Engineer: The site on this target, a DUF2934 domain-containing protein from Rhodospirillales, combines a hydrophobic helical surface, an exposed strand edge and several arginines. How does a 74-residue minibinder cover the greasy part while satisfying the polar groups around it?

Target: MASLNSERLTLAETGALALDEAARELDKASDTASFLKALERNQRVWRTLAHIAMSRAWQFPNERQVAYALSTDSQGAKGSDDRINTLIDINREVSDLLAHGDDIARIRERAYAIWENRGQPQGQDLEHWLLAEMELSSG

Starting binder: LSRRRSVEERVRSAVILGVLQLAVLMPEEPDEIEFSESDLREIARFAEENDDEDALVAFARGVAGAVVERRRAQ

Predicted structure:
Amino acid sequence: MASLNSERLTLAETGALALDEAARELDKASDTASFLKALERNQRVWRTLAHIAMSRAWQFPNERQVAYALSTDSQGAKGSDDRINTLIDINREVSDLLAHGDDIARIRERAYAIWENRGQPQGQDLEHWLLAEMELSSG
Amino acid sequence: LSRRRSVEERVRSAVILGVLQLAVLMPEEPDEIEFSESDLREIARFAEENDDEDALVAFARGVAGAVVERRRAQ
């Protein structure tokens, strides 16, 4: 009820919330039907955001992120937990990019630097984001 | 609670999707939309009367469009 007072949203913040909600639905899906529905819903969000990003000249989501998300449909996912976990990570990464603007640019730059300094290990992109975020929050 | 999403959760989700869909339909939509309490209560009333989530998103999109038009009239 309290959350139904007035609400002011930017389009970027709205996109971030949609990506977060879609990621949550993918993460908590407990059967095949709910999982396929979550994938279809996520596909709809990504197609919508790709259109918005192009028409409004947004930097994010970028072409590589869109290609990954749209290729991860029911056929592309075919029982691969790794693909779904990566998809969820990408949803959350782009959500942060849309929600935090200039702060996100600094976080990404730091995450990339950490990843490079550690010899470019595969599968650690989320860990590098967290490290960069903690350094920026403390500083 | 464990049975269903609350009206508040359904309204928030519908507003989110409705605003994104409006942005696709209206490329000149402002980057920022402010919903009043009465706007959100109207969406909540619709949600209480209807379990169809696609209808709720469409209704929220219509309210978002009205907010944009009201802002332009000022």

Analyst: All structures and binding effects here are computed, and would need experiments to confirm them. The binder's first helix lays Ile16, Val19, Leu20, Ala23 and Val24 against the target's helices. A loop then passes target Arg56, and binder residues 31 to 35 pair with the target's strand. Each trial is compared with the parent, the best design so far.

Engineer: What happens with Leu20→Val in the first helix and Glu37→Phe in the second?

Analyst: Predicted binding is greatly reduced, and no reliable complex emerges. Leu20 sits among target Thr14, Gly15, Leu49 and Ile52, whereas Glu37 only grazes the target. Shorter valine may underfill that hydrophobic patch, though either substitution could be responsible.

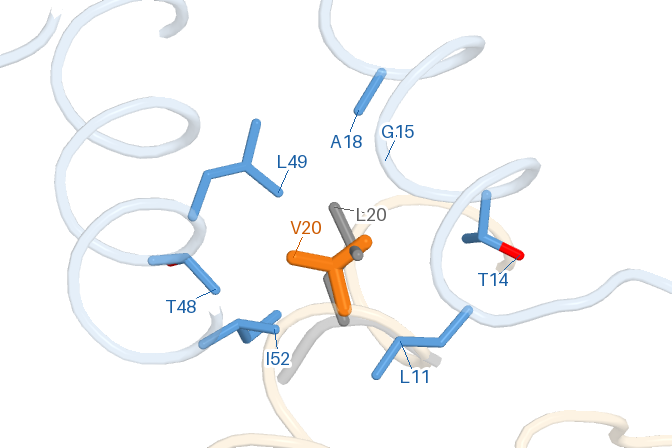
Leu20→Val, with the old side chain gray, the new one orange and target residues, including Thr14, Leu49 and Ile52, blue. The close-ups each come from a single predicted structure, whose polar contacts are dashed; the description keeps to bonds found in a majority of the models.

Engineer: And Ala23→Gln with Leu40→Ile?

Analyst: This pair is predicted to bind far more weakly, with no dependable pose. Ala23 lies against target Leu11 and Ile52, and second-helix Leu40 against target Leu4 and Ser6. Glutamine may be too large and polar for its spot, but its effect cannot be separated from isoleucine's.

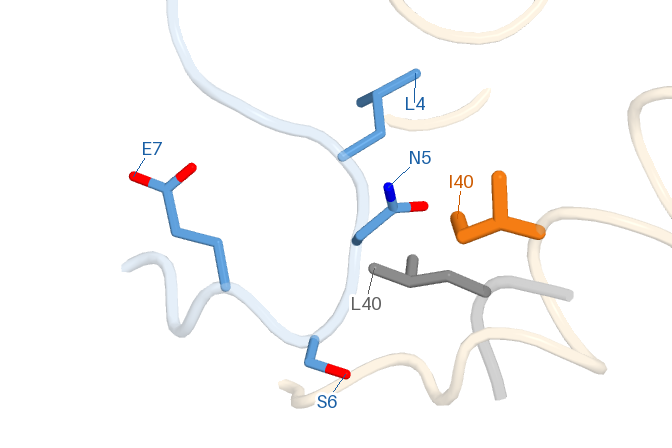
Leu40→Ile beside target Leu4 and Ser6.

Engineer: What about Asp31→Glu in the loop and Ile33→Val in the strand?

Analyst: Predicted binding is sharply reduced. The backbone hydrogen bonds from these positions to target Leu11 and Leu9 disappear, along with the salt bridge to target Arg56. Binder Phe35 also loses its bond to target Glu7, so the strand pairing appears to come undone.

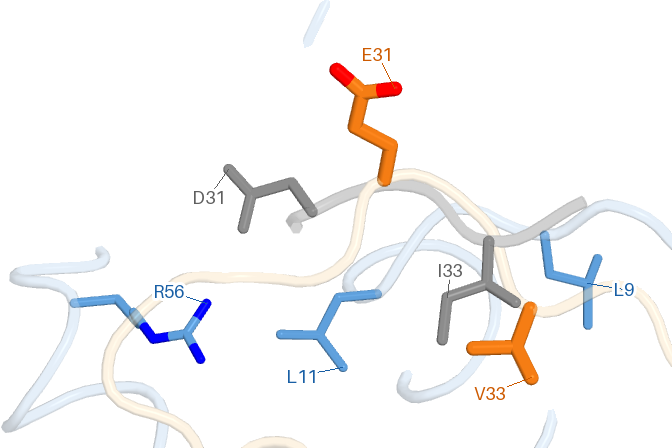
Asp31→Glu and Ile33→Val with target Leu9, Leu11 and Arg56.

Engineer: How does Val19→Asn fare in the first helix?

Analyst: It is predicted to bind more weakly. Valine rests on target Thr14, which polar asparagine hardly reaches. The salt bridge from binder Arg5 to target Glu21 and the hydrogen bond from binder Ser13 to target Arg41 also go, suggesting that the helix sits less securely.

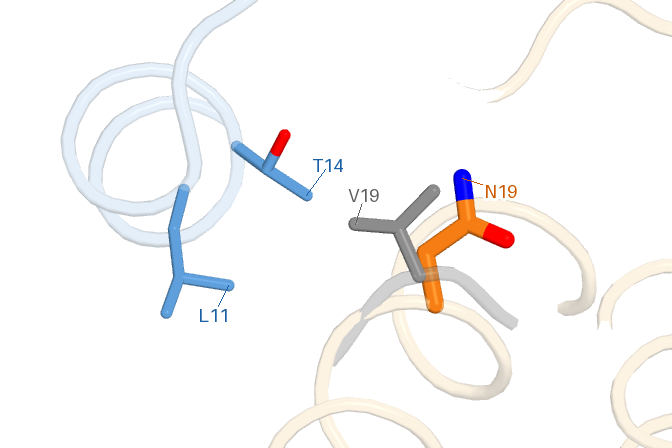
Val19→Asn near target Leu11 and Thr14.

Engineer: What does Asp31→Glu do alone?

Analyst: Predicted binding is essentially unchanged, so the parent stays. Glutamate keeps the backbone bond to target Leu11 and the salt bridge to target Arg56. Either acid seems to serve, which implicates Ile33→Val, alone or in combination, in the earlier loss.

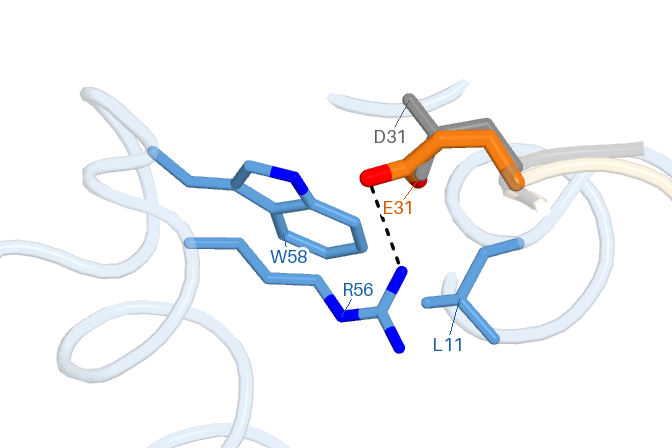
Asp31→Glu with target Leu11, Arg56 and Trp58.

Engineer: And Phe35→Tyr, at the end of the strand?

Analyst: Predicted binding is about the same. A backbone hydrogen bond to target Asn5 replaces the one to target Glu7. Other contacts shift too: binder Leu17 gains target Val45, while binder Ala23 loses target Ile52. The gains and losses may offset each other.

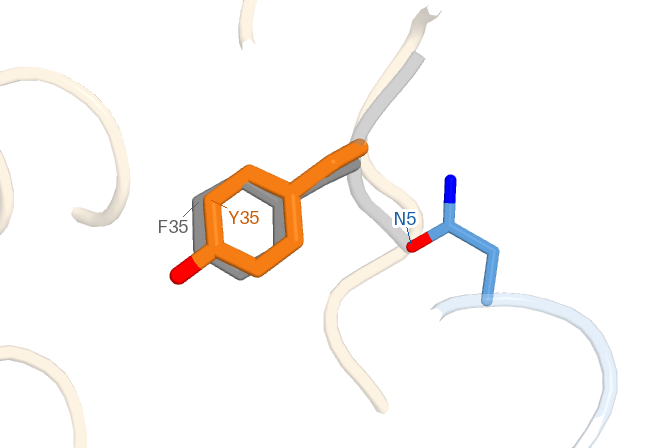
Phe35→Tyr near target Asn5, with the old binder laid onto the new pose.

Engineer: What about Phe35→Lys?

Analyst: That variant is predicted to bind much more weakly, and its placement is uncertain. Lysine could in principle make the same backbone bond to target Glu7, so that contact does not explain the loss. Perhaps a charged side chain cannot hold the strand in position as a ring does.

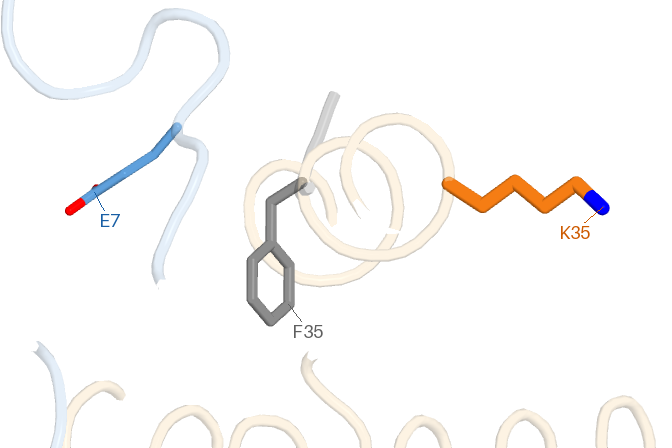
Phe35→Lys near target Glu7, with the variant laid onto the parent's pose.

Engineer: Suppose Leu20→Tyr comes with Asp31→Glu?

Analyst: Predicted binding is severely reduced, leaving no credible pose. Because Asp31→Glu is tolerated alone, tyrosine is the likelier cause. Its bulky ring and hydroxyl may not fit where leucine nestles against target Gly15, Leu49 and Ile52.

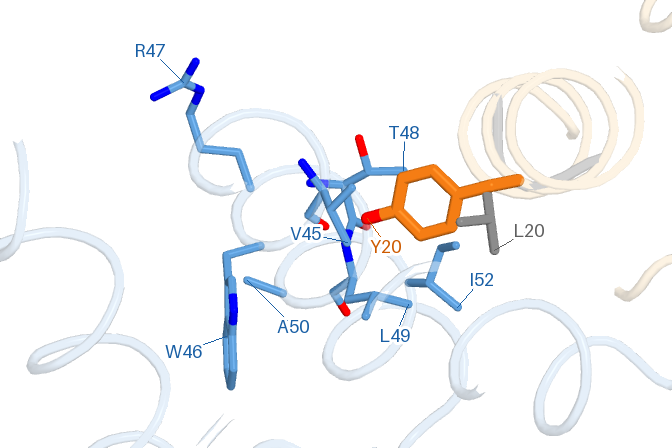
Leu20→Tyr laid onto the parent's pose, near target Val45, Thr48, Leu49 and Ile52.

Engineer: What comes of Glu34→Met in the strand with Glu37→Ala?

Analyst: Predicted binding is improved, and this becomes the parent. Methionine lies against target Arg8, as glutamate does. Ala37 settles onto target Asn5, where Glu37 only brushes target Leu4 and Ser6. A small neutral residue may let that target loop approach, though this trial cannot divide the credit.

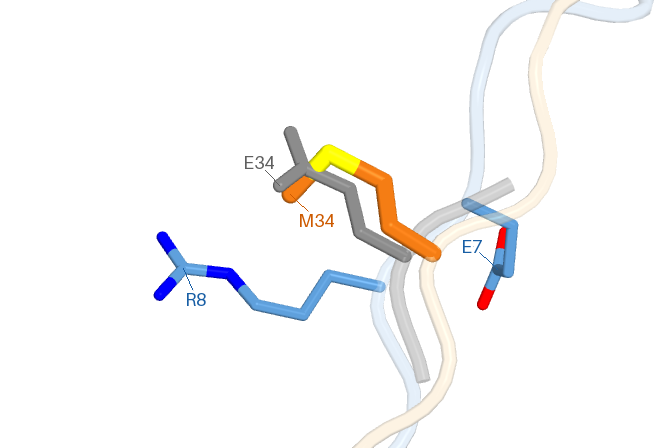
Glu34→Met beside target Glu7 and Arg8.

Engineer: How about Arg3→Lys near the binder's start and Glu53→Tyr in its third helix?

Analyst: The pair is predicted to bind more weakly. Position 3 loses a marginal contact with target Lys28. Tyrosine leans on target Arg41 but cannot reproduce glutamate's salt bridge to it, and that lost charge pairing is a plausible cause.

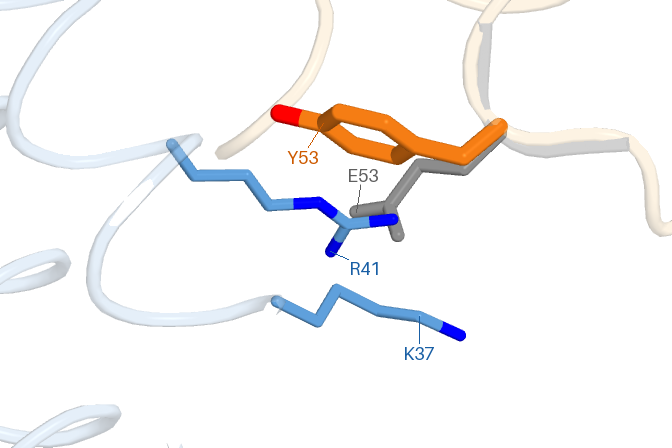
Glu53→Tyr with target Lys37 and Arg41.

Engineer: And Ala23→Val by itself?

Analyst: Predicted binding is greatly reduced. Valine still touches target Leu11 and Ile52, but binder Leu20 loses target Leu49 and Ile52. The extra methyl groups probably wedge the helix away, so a small addition at one position spoils the packing a turn earlier.

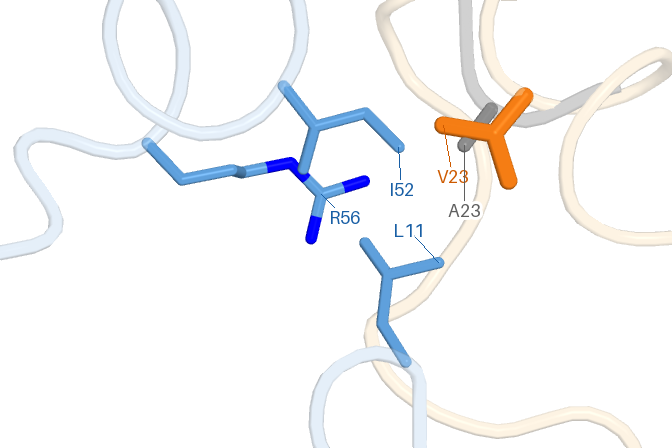
Ala23→Val among target Leu11, Ile52 and Arg56.

Engineer: What about Met34→Tyr with Arg41→Met in the binder's second helix?

Analyst: Predicted binding is effectively unchanged, and neither is kept. Tyrosine takes methionine's place against target Arg8. Binder position 41 trades a glancing contact with target Met1 for packing against target Leu4, without evident net benefit.

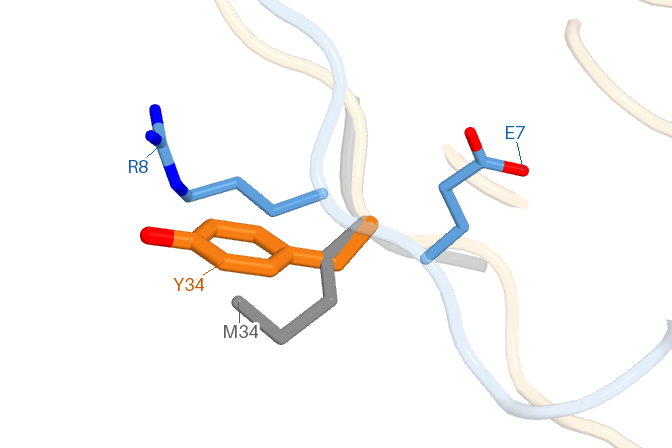
Met34→Tyr beside target Glu7 and Arg8.

Engineer: What does Arg12→Pro do?

Analyst: It is predicted to bind far more weakly, with no trustworthy arrangement of the chains. Arg12 has no persistent target contact, but it lies within the first helix. Proline lacks the backbone hydrogen that helices rely on, and probably distorts the segment carrying the hydrophobic face.

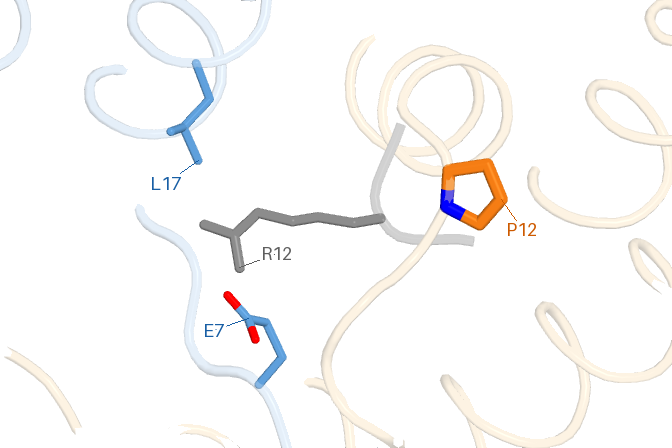
Arg12→Pro laid onto the parent's pose, with target Glu7 and Leu17.

Engineer: And Gln21→Glu in the first helix, together with Met34→Glu?

Analyst: This design is predicted to bind more tightly and becomes the parent. Glutamine only skims target Arg44 and Thr48, whereas binder Glu21 forms a salt bridge with that arginine. The restored Glu34 pairs with target Arg8, and binder Leu17 gains contact with target Arg41. Matching acids to arginines plausibly helps, though neither substitution is isolated.

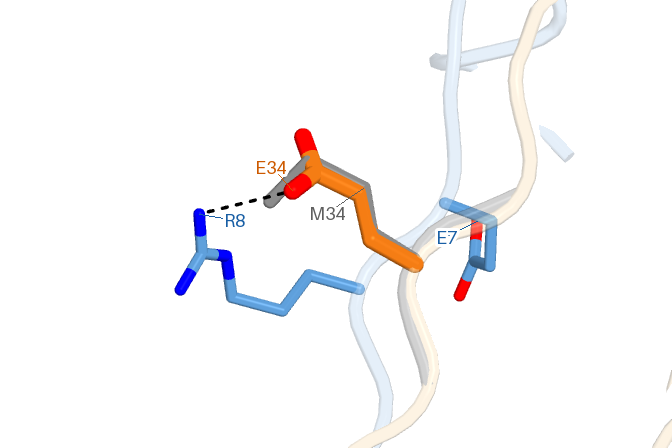
Met34→Glu beside target Glu7 and Arg8.

Engineer: How do Glu21→Trp and Ser36→His, in the loop after the strand, compare?

Analyst: Predicted binding is reduced. Tryptophan gives up the salt bridge to target Arg44 and scarcely meets target Thr48, while His36, like serine, stays peripheral. Binder Ser13 and Leu17 also lose hold of target Arg41. Bulk seems a poor replacement for charge here, although histidine may contribute.

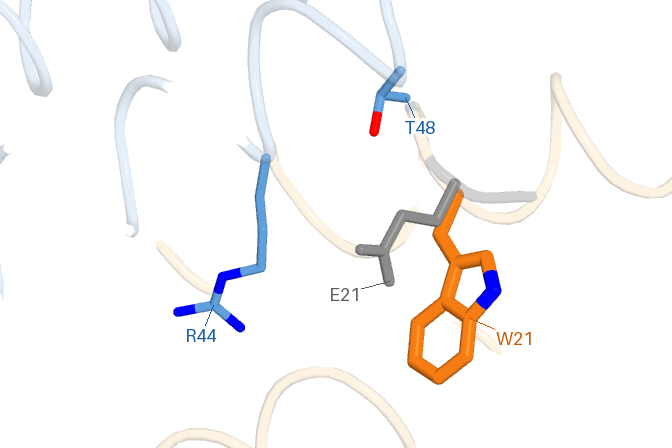
Glu21→Trp with target Arg44 and Thr48.

Engineer: What about Glu21→Gln with Ala37→Lys?

Analyst: The pair is predicted to bind more weakly. Neutral glutamine loses the salt bridge to target Arg44, and lysine loses alanine's packing and backbone hydrogen bond with target Asn5. Either loss could matter, and a salt bridge gained between binder Glu53 and target Arg41 does not make up the difference.

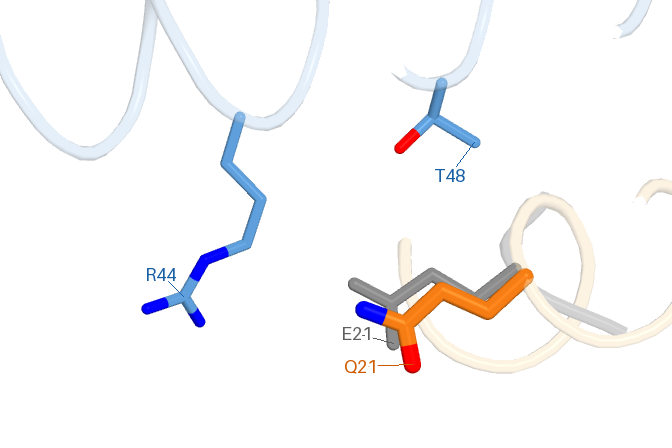
Glu21→Gln with target Arg44 and Thr48.

Engineer: And Glu29→Met, in the loop before the strand?

Analyst: Predicted binding is improved, making this the parent. Both residues hydrogen-bond to target Arg56 through the backbone, so the contacts do not explain the gain. They do show that an acid near an arginine is not necessarily forming a salt bridge.

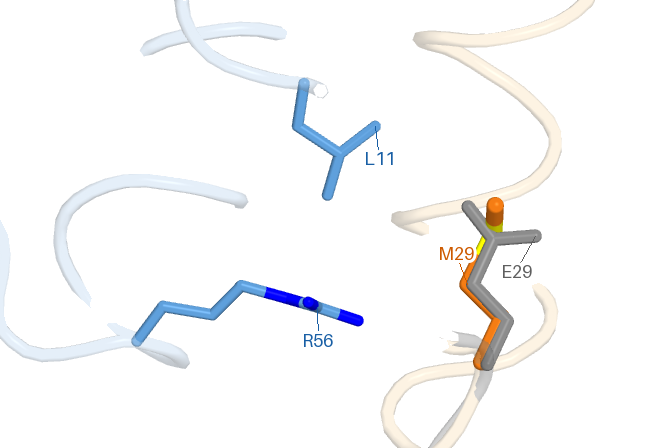
Glu29→Met near target Leu11 and Arg56.

Engineer: What happens with Phe35→Leu?

Analyst: Predicted binding is roughly unchanged, so phenylalanine stays. Leucine preserves the backbone bond to target Glu7, although binder Ser13 loses its backbone bond to target Arg41. Taken with tyrosine and lysine, this suggests that position 35 needs hydrophobic bulk, which need not be aromatic.

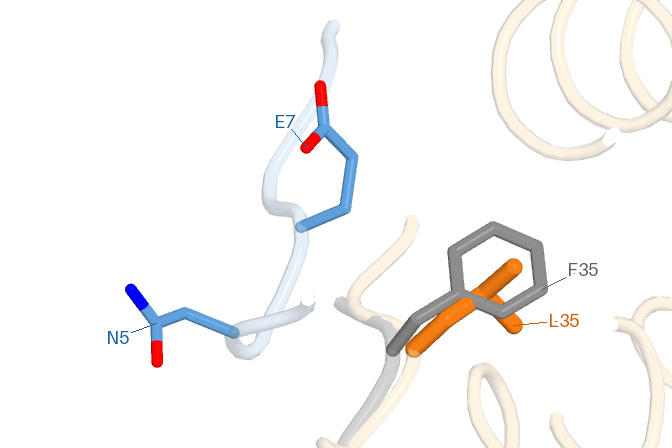
Phe35→Leu with target Asn5 and Glu7.

Engineer: Which design comes out best overall?

Analyst: The one carrying Gln21→Glu, Glu29→Met and Glu37→Ala, with position 34 back at its original glutamate. It is predicted to bind much more tightly than the start, with a confidently modelled interface.

Final binder: LSRRRSVEERVRSAVILGVLELAVLMPEMPDEIEFSASDLREIARFAEENDDEDALVAFARGVAGAVVERRRAQ

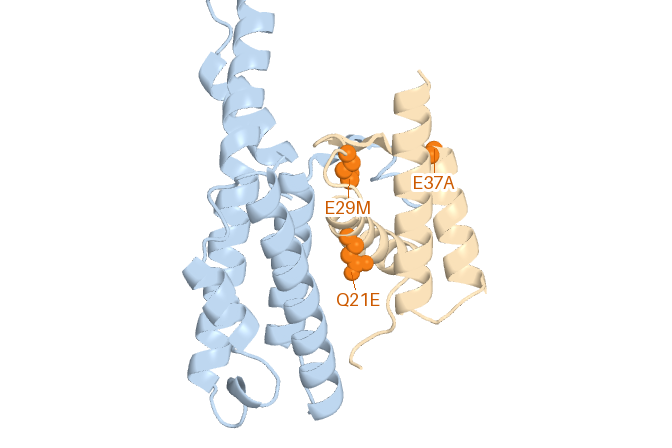
The whole final complex, with the target pale blue, the binder pale orange and side chains that differ from the start as orange spheres.

Engineer: So what does this target want from a binder?

Analyst: The predictions favor an intact helix with a closely fitted hydrophobic face: Ile16 and Val19 against target Thr14, Leu20 reaching target Leu49 and Ile52, and a small Ala23 beside target Leu11. They also favor backbone pairing with target Glu7, Leu9 and Leu11, apparently supported by isoleucine at binder position 33 and phenylalanine, tyrosine or leucine at 35.

Around that core, they favor acids that actually reach arginines: binder Glu21 for target Arg44, aspartate or glutamate at 31 for target Arg56, and Glu32 for target Arg8. Position 34 appears permissive, methionine is preferred to glutamate at 29, and alanine seems to suit 37, though it is never changed alone.

The predictions argue against proline within the first helix, asparagine at 19, extra bulk at 23 and lysine at 35. With less certainty, because those substitutions come in pairs, they also argue against resizing Leu20, shortening Ile33 or removing the charge at binder position 21.